# A nanobody against a DUF559 domain-containing protein

The target, a DUF559 domain-containing protein from Alphaproteobacteria: MPARVEKSKTAFARSLRRRMTTAEEMLWRALRGKKFANLKFRRQVPIGRFVVDFLCVERRFVVELDGAPHEALEQQDHDALRDAYLRERGYRILRLKNDVVIGGGDIALDMIREAIMQGE

The starting nanobody: QVQLVESGGGLVQAGGSLRLSCAASGFTVSSYSMGWYRQAPGKQRELVAAILPSGKTWYADFVKGRFTISRGNAKNTVYLQMNSLSVEDTAVYYCATPGIIIRRDRDKAYWGQGTQVTVSS

Folding the sequences together gives this model.
């Protein structure tokens, strides 16, 4: 069932944050404070009308965690619009599944490192 | 066009071995993160093993040293050697890209059609 009927924006936002907390928190702990490749990452960053999970400003590099609130068909359309918007503005986007972050130890960080280094 | 084709699945008795192959076309497997996922009936698809362009590998805890992911660059193929199989390993196994850079040319996550592995007791 798509989650088309909105609850209050505050309640909906808190539900989404709870669903993302484990994977986001694990990845954030590894990225914060320039611990990762001496690059500064920010989380939950507004870019235009969208909010991205993680952003390295200096590399214009976005990391999105797949599978959090993006389960309904309406959310898939929203994701496509977000990706197009970001790419038109020069951002590179790496999409990782949550299970890579939660269960994968350091492999998610290696995927990010290798993706940033490949360039576009 | 990109294509991932799995083979090597089948019926095997517990304790047995299988070698899965994932032949890729349309891109070079050594330039991308490649992985094997599995999905058992009633369960969510889960990552089994991954190999990065550098050659670094990763395995889920349930593998417990029984599986090995590798690639053959000359054949543009990713392998999963599965040993000491048990009934709990019964699933459809998929070759895929665990993380994907979304490019302006409309890149997307790539998946094969899957190959069935059935382990009988």
């Amino acid at each position: 069932m798509p989650a088309r009927v909105e609850k209050s924006k505050t309640a909906f936002a808190r539900s989404l944050r709870r669903r993302m907390t484990t994977a986001e928190e694990m990845l954030w702990r590894a990225l914060r404070g320039k611990k990762f490749a001496n690059l500064k990452f920010r989380r939950q960053v507004p870019i235009g009308r969208f909010v991205v999970d993680f952003l390295c400003v200096e590399r214009r590099f976005v990391v999105e965690l797949d599978g959090a609130p993006h389960e309904a068909l309406e959310q898939q359309d929203h994701d496509a619009l977000r990706d197009a918007y970001l790419r038109e503005r020069g951002y590179r986007i790496l999409r990782l599944k949550n299970d890579v972050v939660i269960g994968g130890g350091d492999i998610a960080l290696d995927m990010i490192r290798e993706a940033i280094m490949q360039g576009e | 066009q990109v294509q991932l084709v799995e083979s090597g699945g089948g019926l095997v008795q517990a304790g047995g071995s299988l070698r899965l192959s994932c032949a890729a076309s349309g891109f070079t497997v050594s330039s991308y993160s490649m992985g094997w996922y599995r999905q058992a009936p009633g369960k969510q698809r889960e990552l089994v093993a991954a190999i990065l362009p550098s050659g670094k590998t990763w395995y889920a805890d349930f593998v417990k040293g029984r599986f090995t992911i590798s690639r053959g660059n000359a054949k543009n193929t990713v392998y999963l050697q599965m040993n000491s199989l048990s009934v709990e390993d019964t699933a459809v196994y998929y070759c895929a890209t665990p993380g994907i850079i979304i490019r302006r040319d409309r890149d997307k996550a790539y998946w094969g059609q899957g190959t069935q592995v059935t382990v009988s007791s």

The site spans a target strand, Arg92 to Lys97, the helices beside it and a short loop at Gly104. The binder's CDR3 runs along the strand, while its CDR2 meets the loop and the helix bearing Ile107, Asp110, Met111 and Glu114. Numbering is sequential along each chain and follows no antibody scheme.

All structures and binding verdicts here are computed, and none has been checked by experiment. Each variant carries one mutation in the binder and is compared with the baseline, the best design so far.

## CDR3 along the target strand

What is the binding verdict on phenylalanine in place of Ile101?

Unfavorable: predicted binding is far weaker. Ile101 rests against the target's Ala115, and with phenylalanine the model finds no reliable pose. The rigid ring may be too bulky for this spot.

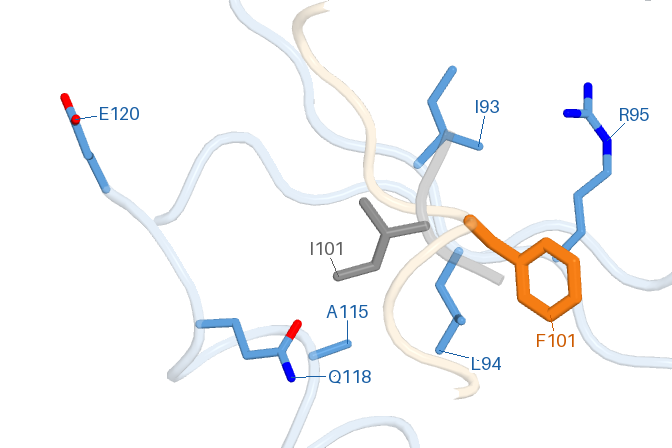
Phenylalanine (orange) in place of Ile101 (gray), with target residues including Leu94, Ala115 and Gln118 in blue. Only one of the repeated predictions is pictured each time, with dashes for its possible hydrogen bonds; the discussion ignores those that don't recur across predictions.

How does tyrosine in place of Arg103 alter recognition of the target?

Predicted recognition worsens. Arg103 makes a backbone hydrogen bond to the target's Arg87, whereas tyrosine holds no lasting contact. The side chain may influence how this stretch of backbone lies.

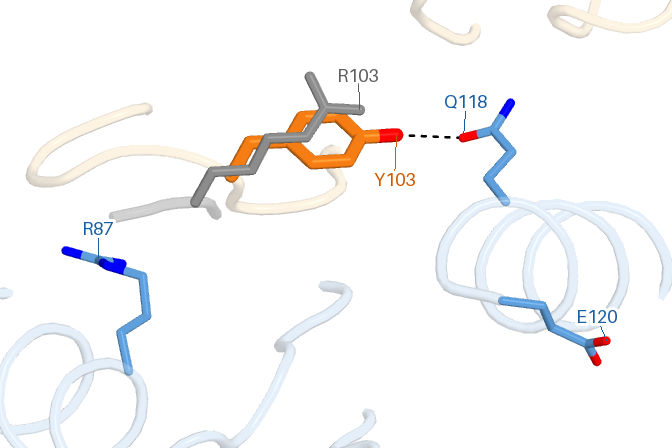
Tyrosine in place of Arg103, with the target's Arg87, Gln118 and Glu120.

Would serine in place of Ile101 give a stronger or weaker binder?

Far weaker, by prediction. Isoleucine's packing against the target's Ala115 gives way to a complex that cannot be placed with confidence. Serine probably removes that contact without reaching another partner.

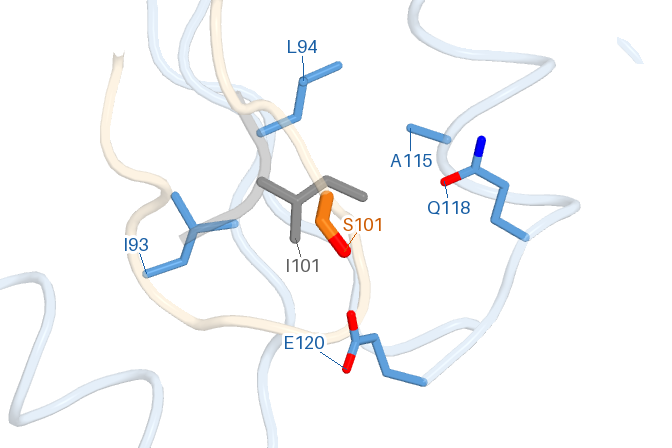
Serine in place of Ile101, overlaid on the baseline pose, with the target's Leu94, Ala115 and Gln118.

Would passing over lysine in place of Ile102 mean missing a better binder?

No, predicted binding declines sharply. Ile102 lies against the target's Asp83 and Ile93 and pairs with the Ile93 backbone. Lysine yields no dependable pose despite the nearby aspartate, suggesting that nonpolar packing matters more here than charge.

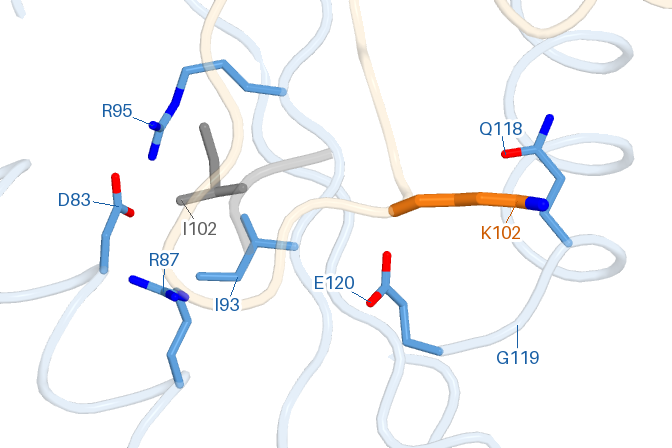
Lysine in place of Ile102, overlaid on the baseline pose, with the target's Asp83, Arg87 and Ile93.

## CDR2 and CDR3 across loop, helices and strand

What is the verdict on histidine in place of Trp58?

Unfavorable: much weaker binding is expected, and the pose becomes uncertain. Trp58, in CDR2, covers the target's Gly103, Gly104 and Ile107 and hydrogen-bonds to the Gly104 backbone. Glycines leave backbone exposed for a broad ring to lie on, and histidine is probably too small to cover it.

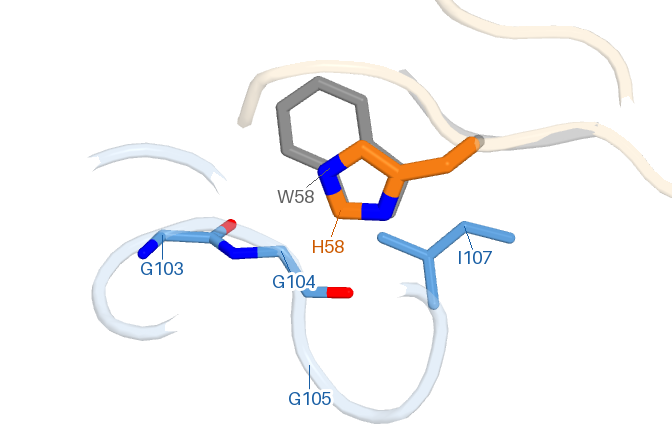
Histidine in place of Trp58, overlaid on the baseline pose, with the target's Gly103, Gly104 and Ile107.

How does tyrosine in place of Ile102 affect recognition?

It worsens in the model. Tyrosine still touches the target's Ile93 and trades Asp83 for Arg87, but the backbone hydrogen bond with Ile93 is lost. The ring seems to preserve some packing at the expense of strand pairing.

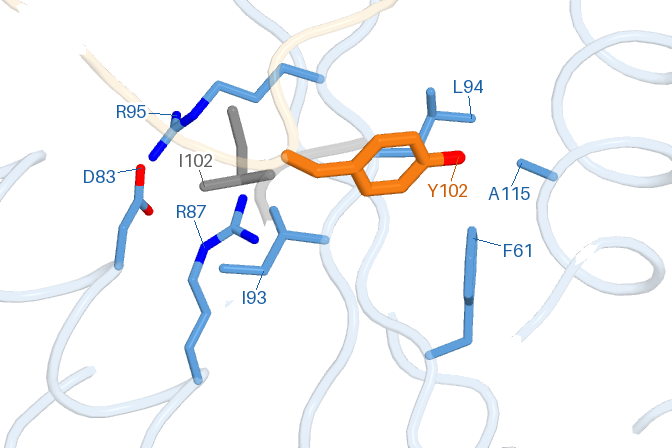
Tyrosine in place of Ile102, with the target's Asp83, Arg87 and Ile93.

With lysine in place of Pro98, is the binder stronger or weaker?

It is predicted to be far weaker, with no trustworthy pose. Pro98, in CDR3, sits on the target's Val100 and Met111. Burying a charge against these nonpolar residues is likely to be costly.

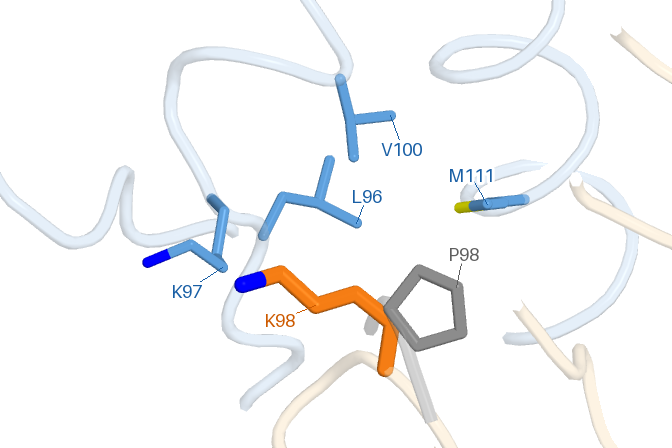
Lysine in place of Pro98, overlaid on the baseline pose, with the target's Lys97, Val100 and Met111.

Would skipping glycine in place of Leu52 mean losing a better binder?

No, computed binding declines. Leu52, in CDR2, contacts the target's Ile107, Asp110, Met111 and Glu114, while glycine only grazes the first two. The pose shifts: the binder's Ser54 loses its hydrogen bonds to Glu114, and its Lys56 stops packing against Asp110. Binder residues Tyr32 and Ser33 pick up Glu114, apparently without making good the loss.

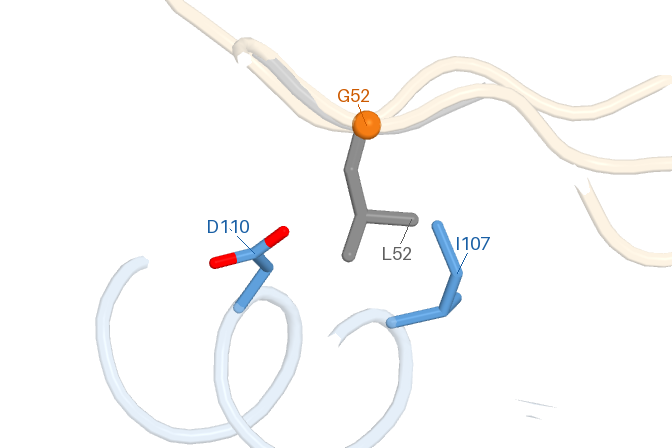
Glycine in place of Leu52, with the old binder overlaid on the new pose beside the target's Ile107 and Asp110.

What is the binding verdict on tryptophan in place of Ile100?

Unfavorable: modelled binding falls steeply. Ile100, in CDR3, pairs backbone to backbone with the target's Arg95, and tryptophan leaves no convincing pose. Its bulk may keep the two backbones apart.

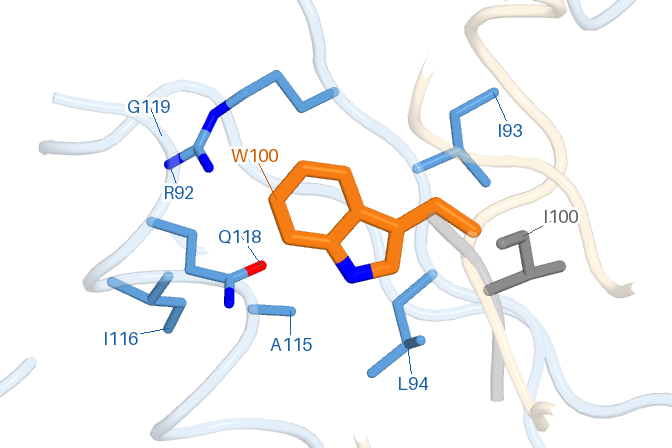
Tryptophan in place of Ile100, with the target's Arg92, Leu94 and Ala115.

How does threonine in place of Trp58 change recognition?

Predicted recognition is much poorer, and the binder cannot be reliably placed. Threonine is presumably too short to reproduce tryptophan's packing and hydrogen bond at the target's Gly104. As with histidine, the result points to a need for a large ring.

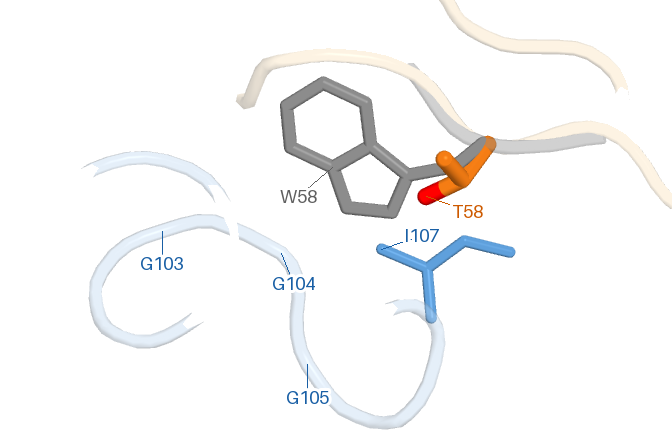
Threonine in place of Trp58, overlaid on the baseline pose, with the target's Gly103, Gly104 and Ile107.

## CDR3 from end to end

Would leucine in place of Pro98 make a stronger or weaker binder?

Stronger, by prediction, and this variant becomes the baseline. Leucine keeps the contacts with the target's Val100 and Met111 and adds a backbone hydrogen bond with Lys97. Unlike proline, it has a backbone NH to donate, which may extend the strand pairing. Elsewhere, the binder's Tyr37 gains packing and a hydrogen bond with the target's Asp99, and the binder's Asp105 forms a salt bridge with the target's Arg87.

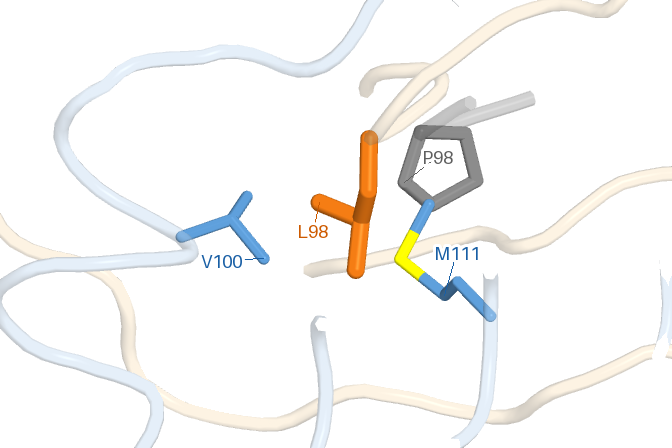
Leucine in place of Pro98, with the target's Val100 and Met111.

Would leaving out methionine in place of Ala109 mean missing a better binder?

Yes, it is expected to bind better, and it joins Leu98 in the baseline. Alanine hardly reaches the target's Lys97, whereas methionine lies across Asp66, Arg95, Leu96 and Lys97. The added packing appears to outweigh the loss of contact between the binder's Leu98 and the target's Met111.

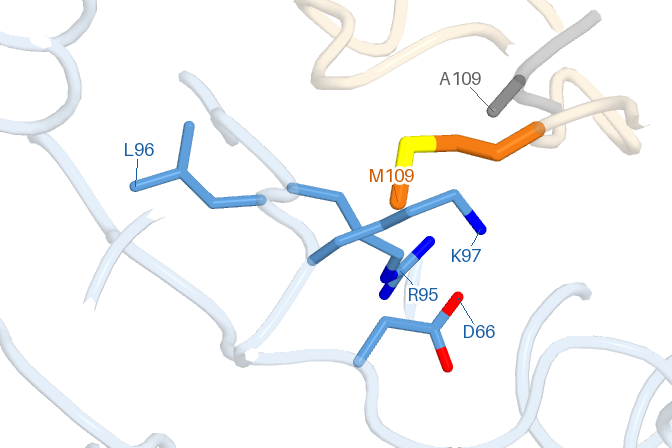
Methionine in place of Ala109, with the target's Asp66, Arg95, Leu96 and Lys97.

What is the verdict on glutamate in place of Asp105?

Indifferent: no real change is predicted, so Asp105 stays. Glutamate loses the salt bridge to the target's Arg87 and finds no stable replacement, which suggests that this bridge contributes little.

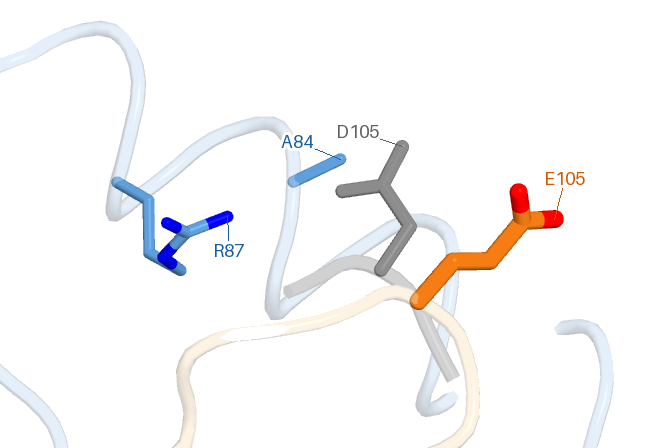
Glutamate in place of Asp105, with the target's Ala84 and Arg87.

How does glutamate in place of Ile101 alter recognition?

Predicted recognition improves, and the mutation is carried forward. Contact with the target's Ala115 is exchanged for packing and a salt bridge with Arg92, although the binder's Arg103 now lies near that same positive charge. The salt bridge may supply what phenylalanine and serine could not, though those were tried on an earlier baseline.

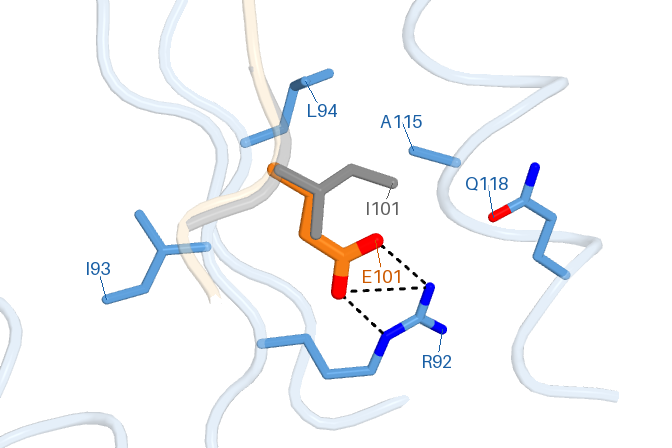
Glutamate in place of Ile101, with the target's Arg92, Ala115 and Gln118.

With glycine in place of Met109, is the binder stronger or weaker?

Weaker in the model, so Met109 stays. In this baseline methionine presses against the target's Arg95, Leu96 and Lys97, while glycine only brushes Lys97. A new backbone hydrogen bond from the binder's Thr97 to that lysine does not seem to compensate.

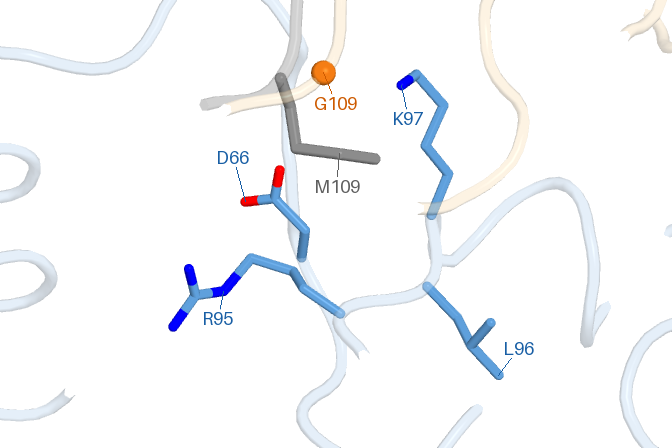
Glycine in place of Met109, with the target's Asp66, Arg95, Leu96 and Lys97.

## The whole interface

The best design carries Leu98, Glu101 and Met109. Its interface is modelled with confidence, and its predicted binding is far better than that of the start.

Its sequence: QVQLVESGGGLVQAGGSLRLSCAASGFTVSSYSMGWYRQAPGKQRELVAAILPSGKTWYADFVKGRFTISRGNAKNTVYLQMNSLSVEDTAVYYCATLGIEIRRDRDKMYWGQGTQVTVSS

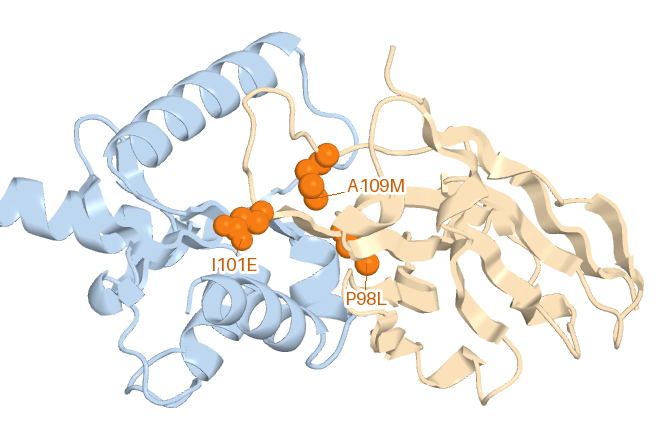
The final complex, with the target pale blue, the binder pale orange and the side chains that differ from the start as orange spheres.

What does this target want from a binder?

The predictions favor a CDR3 whose positions 98, 100 and 102 pair with the target backbone at Lys97, Arg95 and Ile93. They prefer leucine at 98 and isoleucine at 100 and 102, together with glutamate at 101 to meet the target's Arg92 and a long nonpolar side chain such as methionine at 109. In CDR2, they favor Trp58 over the target's glycines and Leu52 against the adjoining helix.

They argue against bulky aromatic rings at binder positions 100 to 103, lysine at 98 or 102, and smaller replacements at 52, 58, 101 or 109 that give up packing. Either acidic residue appears acceptable at 105.